Designing a minibinder against a PilZ domain-containing protein

The target is a PilZ domain-containing protein from an unclassified gammaproteobacterium, and the chain used here may be only one domain of it. PilZ domains are best known as bacterial sensors of the signalling molecule cyclic di-GMP. The binder is a minibinder of 82 residues. Every structure and every verdict below is computed; they reflect how good the interface is predicted to look, and no experiment stands behind them.

Target sequence: MPATPGVQRQIAFVSTLPAEHYHQLELLLFFNGRQDRVRNGIVTAIDRYGPPEILVEGKTLRVRVAGPTEAQCLFAIEREGKASRPIGVILYLRDSFERITVLHLVIDEAYAAGGPRARYNLLLRLVQAVRRVARCTSGIRHVELLYSQHRPRAAFA
Starting binder sequence: GPTVKAEYNPKKRRLRLIYRDGKRIIYVSLHFSQTGRFAIVIMYEGEKVALGSFKVEELKKNAKTPEELVEFLYEKLKPQLQ

The predicted pose of the binder on its target:
């Protein structure tokens, strides 16, 4: 049988996350370092759709937004040997017949620009994973990032 | 001295603060995680917006009043508001 296992880092994209990762997912979504490239998108998504929520369903996790909007998510998982951890989340929804809109896009600091694993291009790969979903979805013609849309100024009463 | 008006929306897990110090007005919203341990913070001053994430424990250690909380957050976020 092949091959001596080496400890090598691999990245997988999955639609659900094992429930044991709840704390790591919470940190990823709610306690991140600087992510300057996605800052305006995160502000816009929270203004429109509220903060992300972790939904526990049996032994798995999903991420959604509060309110009536139904969203889907993909996770990036870093695997090293038998160890794994979530390193990215992209949350998206179909907001018209022809369009998927990305609501949240969050990556681990190590994979962000300037981090030790920036060479993996994780941010781009998450967007590309959603584009692949879009190409396989009848009727979809666009994938848009929320930060590329007009951003309304928040109002306080 | 500075004043703060505060509103908490429990359904949205959102705390809004309006800080006034003379003509200076800073708007802050804190969006808490479901466990309450972390917050995403959005701060507005004039036409500028800043975003940060904080442990709630750190916020409690560094601020005893709503005015102190806004001032602490401003010191952390002001590079984005310049």
């Amino acid at each position: 049988m092949p091959a001596t296992p080496g400890v090598q880092r691999q990245i997988a994209f999955v639609s659900t996350l094992p429930a044991e990762h709840y704390h790591q997912l919470e940190l990823l979504l709610f306690f991140n370092g600087r992510q300057d490239r996605v800052r305006n998108g995160i502000v816009t998504a929270i203004d429109r759709y509220g903060p992300p929520e972790i939904l526990v369903e049996g032994k798995t996790l999903r991420v959604r937004v509060a309110g009536p909007t139904e969203a889907q998510c993909l996770f990036a998982i870093e695997r090293e040997g038998k160890a794994s951890r979530p390193i990215g989340v992209i949350l998206y929804l179909r907001d018209s017949f022809e369009r998927i809109t990305v609501l949240h896009l969050v990556i681990d600091e190590a994979y962000a620009a300037g981090g030790p694993r920036a060479r993996y291009n994780l941010l781009l790969r998450l967007v590309q994973a959603v584009r692949r979903v879009a190409r396989c979805t009848s009727g979809i013609r666009h994938v848009e990032l929320l930060y590329s849309q007009h951003r309304p100024r928040a109002a306080f009463a | 001295g500075p004043t703060v008006k505060a509103e908490y929306n429990p359904k949205k897990r959102r705390l809004r603060l309006i800080y006034r110090d003379g003509k200076r007005i800073i708007y802050v919203s804190l969006h808490f995680s479901q466990t309450g341990r972390f917050a995403i913070v959005i701060m507005y001053e004039g036409e500028k917006v800043a975003l940060g994430s904080f442990k709630v424990e750190e916020l409690k250690k560094n601020a005893k009043t709503p005015e102190e909380l806004v001032e602490f957050l401003y010191e952390k976020l002001k590079p984005q508001l310049q």

The site on the target combines a greasy surface with a charged rim. Its helices supply Phe30, Ile42, Val43 and Ile46, along with the acidic Glu26 and Asp47 and the basic Arg39. Phe31 and Pro51 lie in loops, and Glu53 and Ile54 in a strand. Near the end of the chain, a loop adds Ala154 and Phe156, with the basic Arg151 and Arg153 close by. The binder meets this surface mainly with strands 2 to 5 and the loops between them, helped by one residue of its second helix. Mutations are tried on a working design, which is replaced only when a variant is predicted to be better.

1. Relative to the starting design, which is the first working design, Ser33Gly with Val49Lys is predicted to make the interaction with the target much weaker. Ser33, in a loop, hydrogen-bonds to the target's Glu26 and rests against Glu26 and Phe30. Val49, in strand 5, sits against the target's Val43. The mutant complex can't be placed with confidence, so its contacts can't be read. A likely reason is that lysine brings a charge to a spot where valine met another valine, though glycine also gives up the serine hydroxyl. The working design is unchanged.

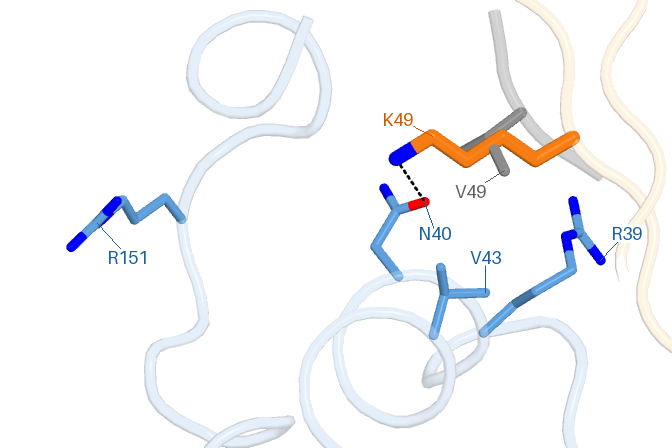
Val49Lys, with the old side chain in gray, the new one in orange and the target's Arg39, Asn40, Val43 and Arg151 in blue. The close-ups each come from a single predicted structure, whose polar contacts are dashed; the discussion ignores those that don't recur across predictions.

2. Following Ser33Thr and Glu47Gly, the target is predicted to be bound far worse than by the working design. Threonine keeps the hydroxyl that Ser33 offers to the target's Glu26 and adds a methyl group. Glu47, in a loop, forms a salt bridge with the target's Arg153, and glycine has no side chain to offer in its place. That may be part of the cost, but the model gives no reliable arrangement of the mutant, and the two changes can't be separated. Neither is kept.

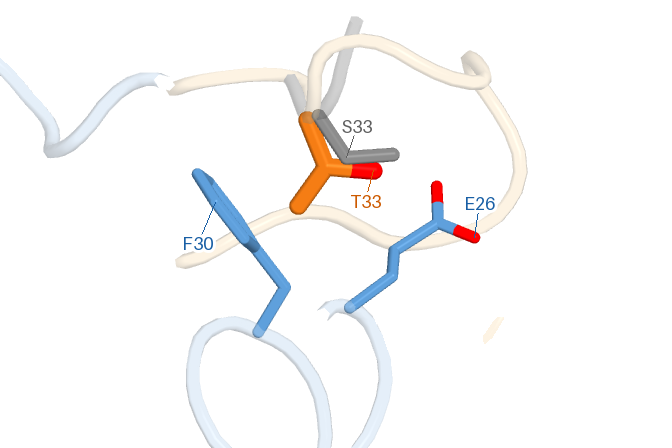
Ser33Thr, laid onto the earlier design's pose, with the target's Glu26 and Phe30.

3. Consider Gln34Arg together with Ala50Val, a pair predicted to worsen binding by a wide margin. Gln34, in a loop, lies against the target's Glu53 and Ile54, and its side chain hydrogen-bonds to the backbone of Ile54. Ala50, in strand 5, has no lasting contact with the target. Arginine's positive charge might have been expected to suit Glu53, so charge doesn't explain the result. Its greater length may simply fit poorly where glutamine sat, but with no trustworthy pose this stays a guess. The working design stands.

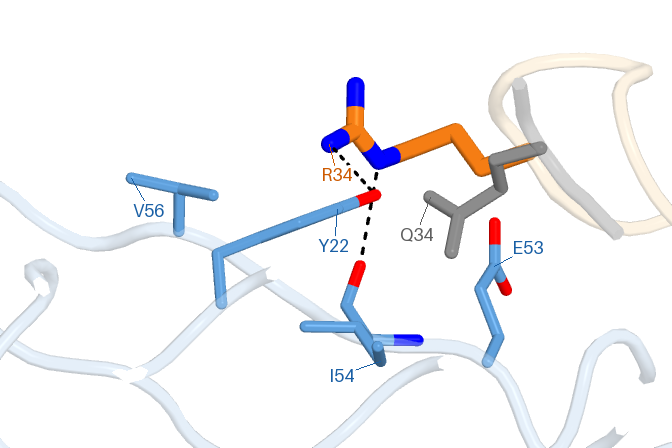
Gln34Arg, with the target's Tyr22, Glu53, Ile54 and Val56.

4. The Lys12Gly and His31Lys mutant should, by prediction, bind the target far less avidly than the working design. Lys12 only grazes the target's Pro51, so glycine gives up little direct contact. His31, in strand 3, lies against the target's Ile46 and Pro51. Lysine's flexible, charged chain is probably a poorer partner for those two nonpolar residues than histidine's flat ring. The mutant's pose is too uncertain to check this, and both mutations are dropped.

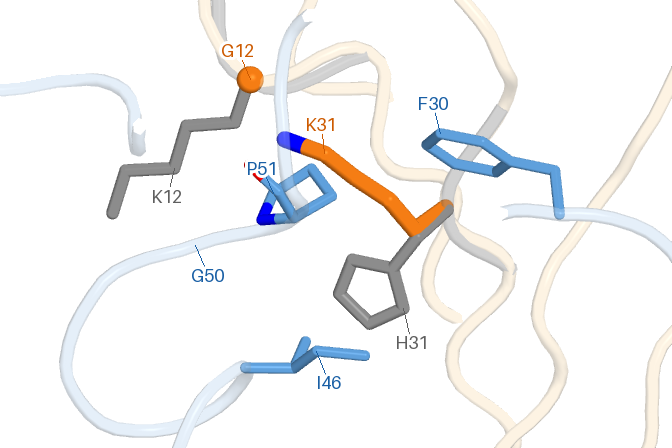
His31Lys and Lys12Gly, laid onto the earlier design's pose, with the target's Phe30, Ile46, Gly50 and Pro51.

5. Relative to the working design, Arg13Gln with Glu47Asn is predicted to make the interaction with the target stronger. This is surprising on paper, because two salt bridges go: Arg13, in strand 2, had paired with the target's Glu53, and Glu47 with Arg153. Gln13 finds no lasting partner, while the backbone of Asn47 hydrogen-bonds to the target's Arg151. Elsewhere Tyr27 gains contact with Ala154, Tyr44 with Arg153 and Leu51 with Arg34, whereas Ser33 loses its contacts with Glu26 and Phe30. The new contacts may outweigh the losses, but the pair can't be split. Both mutations are carried forward.

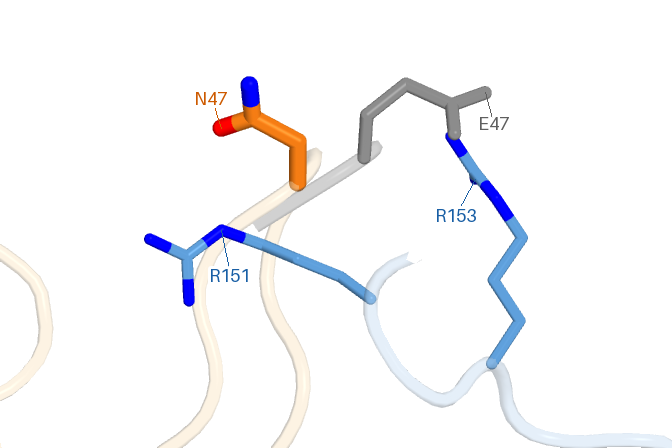
Glu47Asn, with the target's Arg151 and Arg153.

6. Following Lys5Glu and Phe38Asn, the target is predicted to be bound far worse than by the working design. Lys5, in strand 1, has no lasting contact with the target. Phe38, in strand 4, is pressed against the target's Glu26, Phe30 and Phe31. Asparagine is smaller and polar, so it probably can't replace an aromatic ring beside two phenylalanines. The model loses its confident placement of the binder, and the working design carries on unchanged.

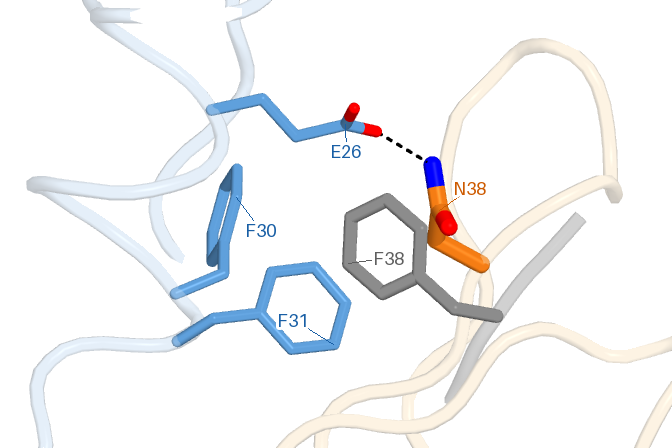
Phe38Asn, with the target's Glu26, Phe30 and Phe31.

7. Consider Tyr27Arg and Gln80Leu, which together are predicted to worsen binding. Arg27, in strand 3, keeps the tyrosine's contacts with the target's Ala154 and Phe156, and its side chain adds a hydrogen bond to the backbone of Phe156. Gln80, in helix 2, had hydrogen-bonded to the target's Arg39, which Leu80 only brushes. Leucine can't form that bond, which may explain part of the loss. Val49 and Leu51 also lose their contact with the target's Val43, even as Ser33 regains Glu26 and Phe30. Neither mutation is kept.

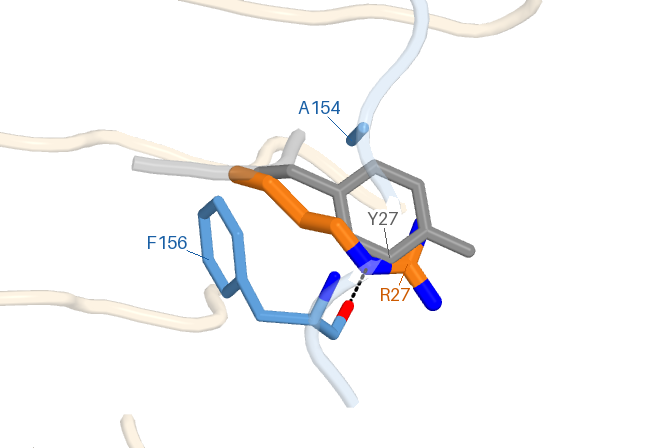
Tyr27Arg, with the target's Ala154 and Phe156.

8. The Glu7Asp and Phe38Glu mutant should, by prediction, bind the target far less avidly than the working design. Glu7, in strand 1, has no lasting contact with the target, and aspartate keeps its charge. At position 38, glutamate replaces the ring that sat against the target's Glu26, Phe30 and Phe31. A negative charge so close to Glu26 is likely to be repelled. No dependable pose results, and the working design is retained.

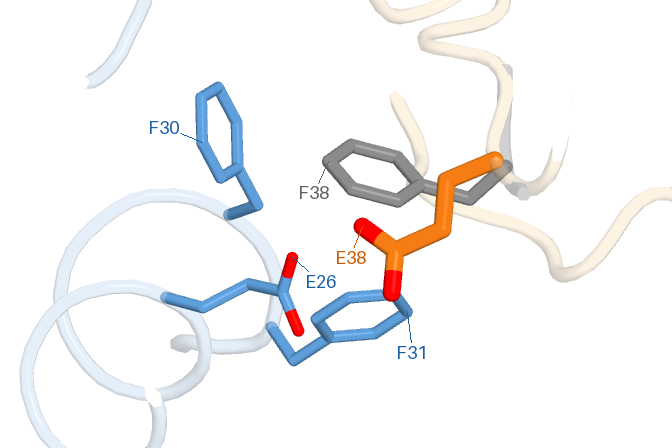
Phe38Glu, laid onto the earlier design's pose, with the target's Glu26, Phe30 and Phe31.

9. Relative to the working design, Gln13Arg with Ser29Thr is predicted to make the interaction with the target stronger. The first mutation restores the starting residue, and Arg13 again forms its salt bridge with the target's Glu53, where Gln13 had no lasting partner. Position 29, in strand 3, only skims the target's Phe156 with either residue. The regained pairing of opposite charges is a plausible reason for the gain, although Ser29Thr hasn't been tested alone. Leu51 gives up its contact with the target's Arg34. Both mutations join the working design, which also keeps Asn47.

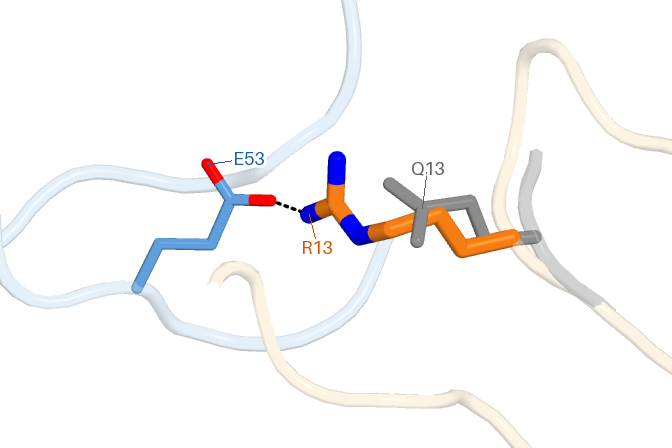
Gln13Arg, with the target's Glu53.

10. Following Ile42Ala and Phe54Met, the target is predicted to be bound far worse than by the working design. Ile42, in strand 4, reaches both Val43 and Ile46 on the target, while Ala42 keeps only Val43. Residue 54, in strand 5, has just a glancing contact with the target before and after. Alanine's small side chain probably leaves part of the greasy surface uncovered. The binder also shifts in the model, and Ser33 recovers Glu26 and Phe30, but that doesn't rescue the prediction. The working design is unchanged.

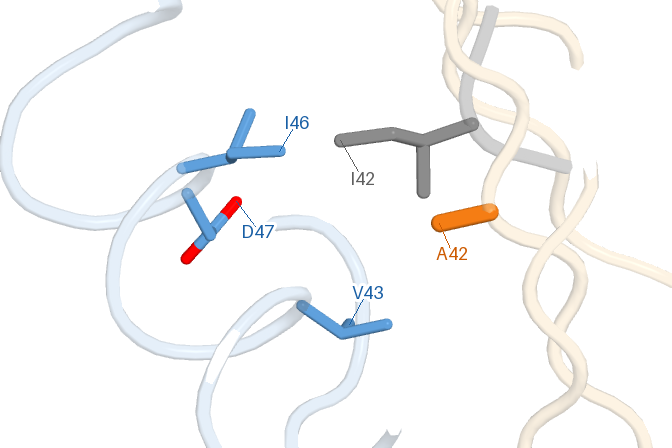
Ile42Ala, with the target's Val43, Ile46 and Asp47.

11. Consider Phe38Tyr and Tyr44Arg, which together are predicted to leave binding about where it was. Tyr38 keeps an aromatic ring against the target's Glu26, Phe30 and Phe31 and also meets His23 and Leu27. Tyr44, in strand 4, had hydrogen-bonded to the target's Asp47 and touched Ala154; Arg44 forms a salt bridge with Asp47 instead. Both replacements preserve the main character of the old contact, which may be why little changes. The binder does shift, with contacts gained at Ser33 and lost at Val49 and Ser53. With no predicted gain, neither is adopted.

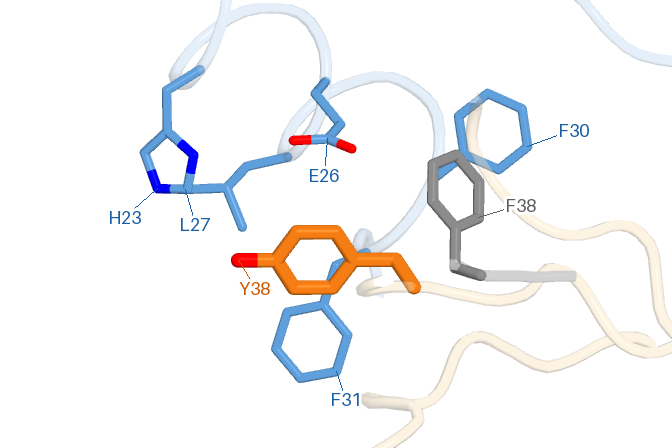
Phe38Tyr, with the target's His23, Glu26, Leu27, Phe30 and Phe31.

12. The Ile18Phe and Leu51Met mutant should, by prediction, bind the target less avidly than the working design. Ile18, in strand 2, rests on the target's Phe156, but Phe18 makes no lasting contact at all. Met51, in strand 5, keeps the leucine's contacts with Arg39, Ile42 and Val43 and adds Gln35. The bulkier ring at position 18 may not fit where isoleucine did, which would make it the likelier culprit, though the pair isn't separated. The working design keeps Ile18 and Leu51.

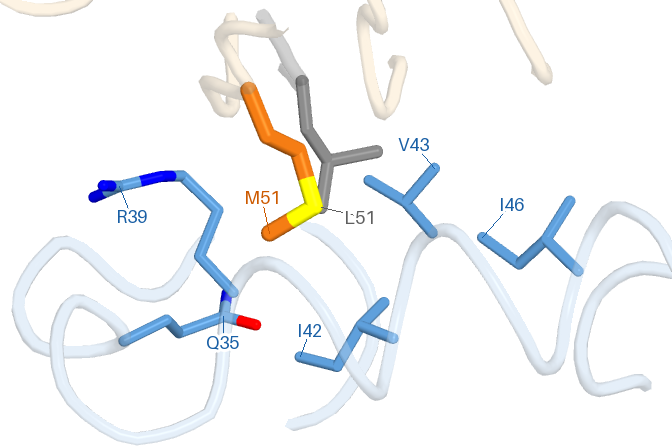
Leu51Met, with the target's Gln35, Arg39, Ile42, Val43 and Ile46.

13. Relative to the working design, Ala50Lys with Phe54Val is predicted to make the interaction with the target much weaker. Both residues lie in strand 5 at the fringe of the contact: Ala50 comes just within reach of the target's Arg39, and Phe54 of Phe31. Lysine would bring a second positive charge near Arg39, which is probably unwelcome. The pose can't be trusted, so the part played by Phe54Val stays unknown. Both are left out.

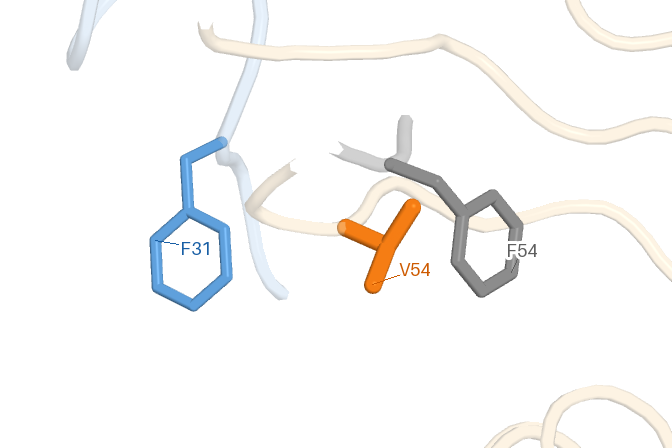
Phe54Val, with the target's Phe31.

14. Following Arg24Glu, made on its own, the target is predicted to be bound better than by the working design. Position 24 is in strand 3, and neither arginine nor glutamate has any lasting contact with the target. The swap reverses the charge, but the contacts don't show why that should help. Because nothing else is mutated, the predicted gain does belong to this change. Glu24 enters the working design.

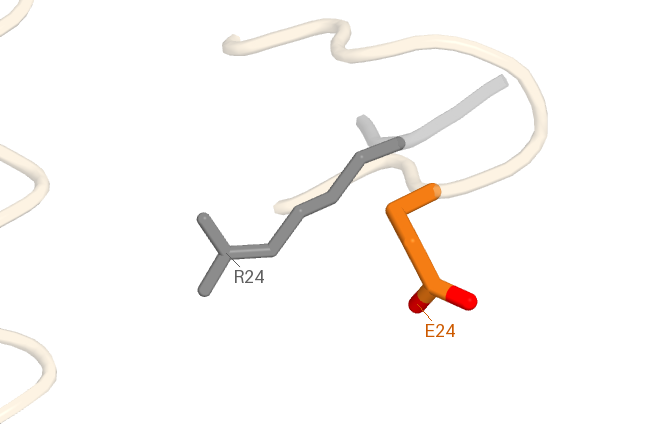
Arg24Glu, with no target residue close enough to be drawn.

15. Consider Phe38Asn again, now with Asn47Glu, a pair predicted to worsen binding severely. This time the contacts can be read. Asn38 hydrogen-bonds to the target's Glu26 and still touches Phe30 and Phe31, while Glu47 comes only marginally close to Arg151 and Arg153. Arg37, in the neighbouring loop, loses its salt bridge with Glu26, although Ser33 regains contact there. One hydrogen bond probably doesn't repay the loss of the aromatic ring. The working design keeps Phe38 and Asn47.

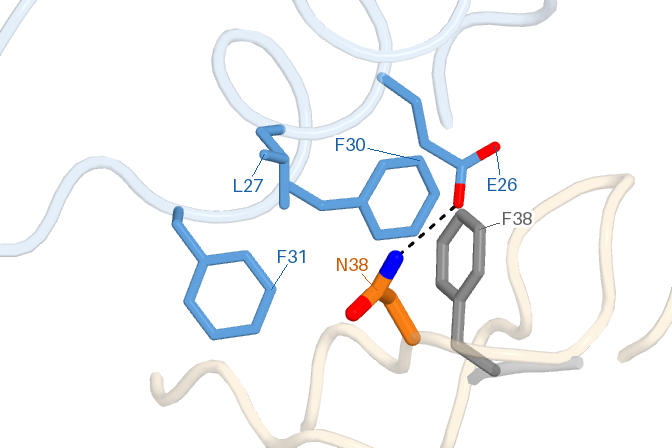
Phe38Asn, with the target's Glu26, Leu27, Phe30 and Phe31.

16. The Phe38Asn and Phe72Tyr mutant should, by prediction, bind the target far less avidly than the working design. Phe72, in helix 2, has no lasting contact with the target, and tyrosine adds only a hydroxyl to its ring. At position 38, the small polar side chain again stands in for the ring beside Phe30 and Phe31, which is the more likely source of trouble. No reliable pose is available to confirm it, and neither mutation is kept.

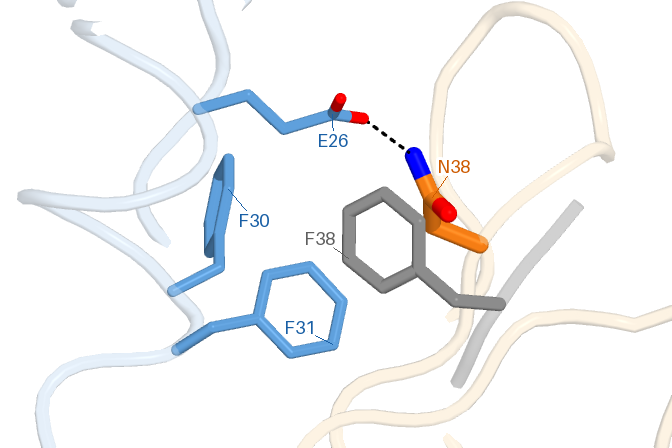
Phe38Asn, with the target's Glu26, Phe30 and Phe31.

The overall best is therefore the design reached in trial 14. It differs from the start by Arg24Glu, Ser29Thr and Glu47Asn, and it is predicted to bind far better than the starting design.

Final binder sequence: GPTVKAEYNPKKRRLRLIYRDGKEIIYVTLHFSQTGRFAIVIMYEGNKVALGSFKVEELKKNAKTPEELVEFLYEKLKPQLQ

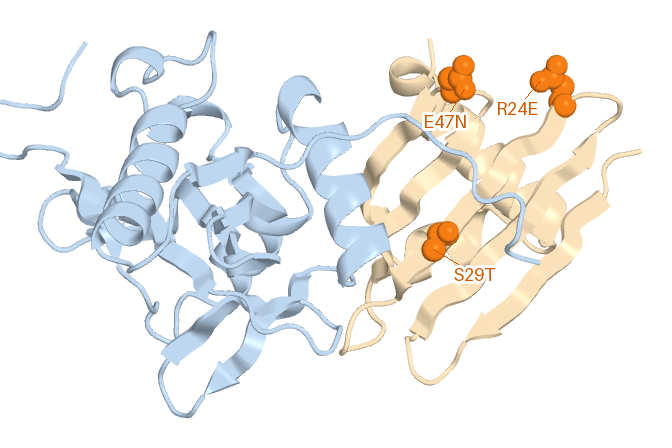
The whole final complex, with the target in pale blue, the binder in pale orange and the side chains that differ from the start as orange spheres.

What this target wants, as far as the predictions go, is a greasy centre with well-matched charges around it. Position 38 gives the most consistent lesson: an aromatic side chain is favored against Phe30 and Phe31. Asparagine and glutamate there go with large predicted losses every time, always alongside a second mutation, while tyrosine holds level. Position 42 favors a side chain large enough to reach both Val43 and Ile46. Positions 49 and 51 favor nonpolar residues near Val43, and isoleucine at 18 looks better suited to Phe156 than phenylalanine.

Around the rim, the predictions favor arginine at 13 facing Glu53, a partner for Asp47 at position 44, and glutamine at 80 for Arg39. Arg37 keeps its salt bridge with Glu26 in the final design, though it was never mutated. At position 47, asparagine appears in the better designs even though glutamate could pair with Arg153, so an extra salt bridge isn't always an improvement. Ser33 teaches similar caution, since its contacts with Glu26 and Phe30 return in several variants that are no better.

The things to avoid are polar or acidic residues at 38, a shortened side chain at 42 and, more tentatively, lysine at 31, 49 or 50. Most of these rest on paired mutations and would need single changes to confirm. Arg24Glu was tested alone, and it is a reminder that a residue outside the interface can still matter to the prediction.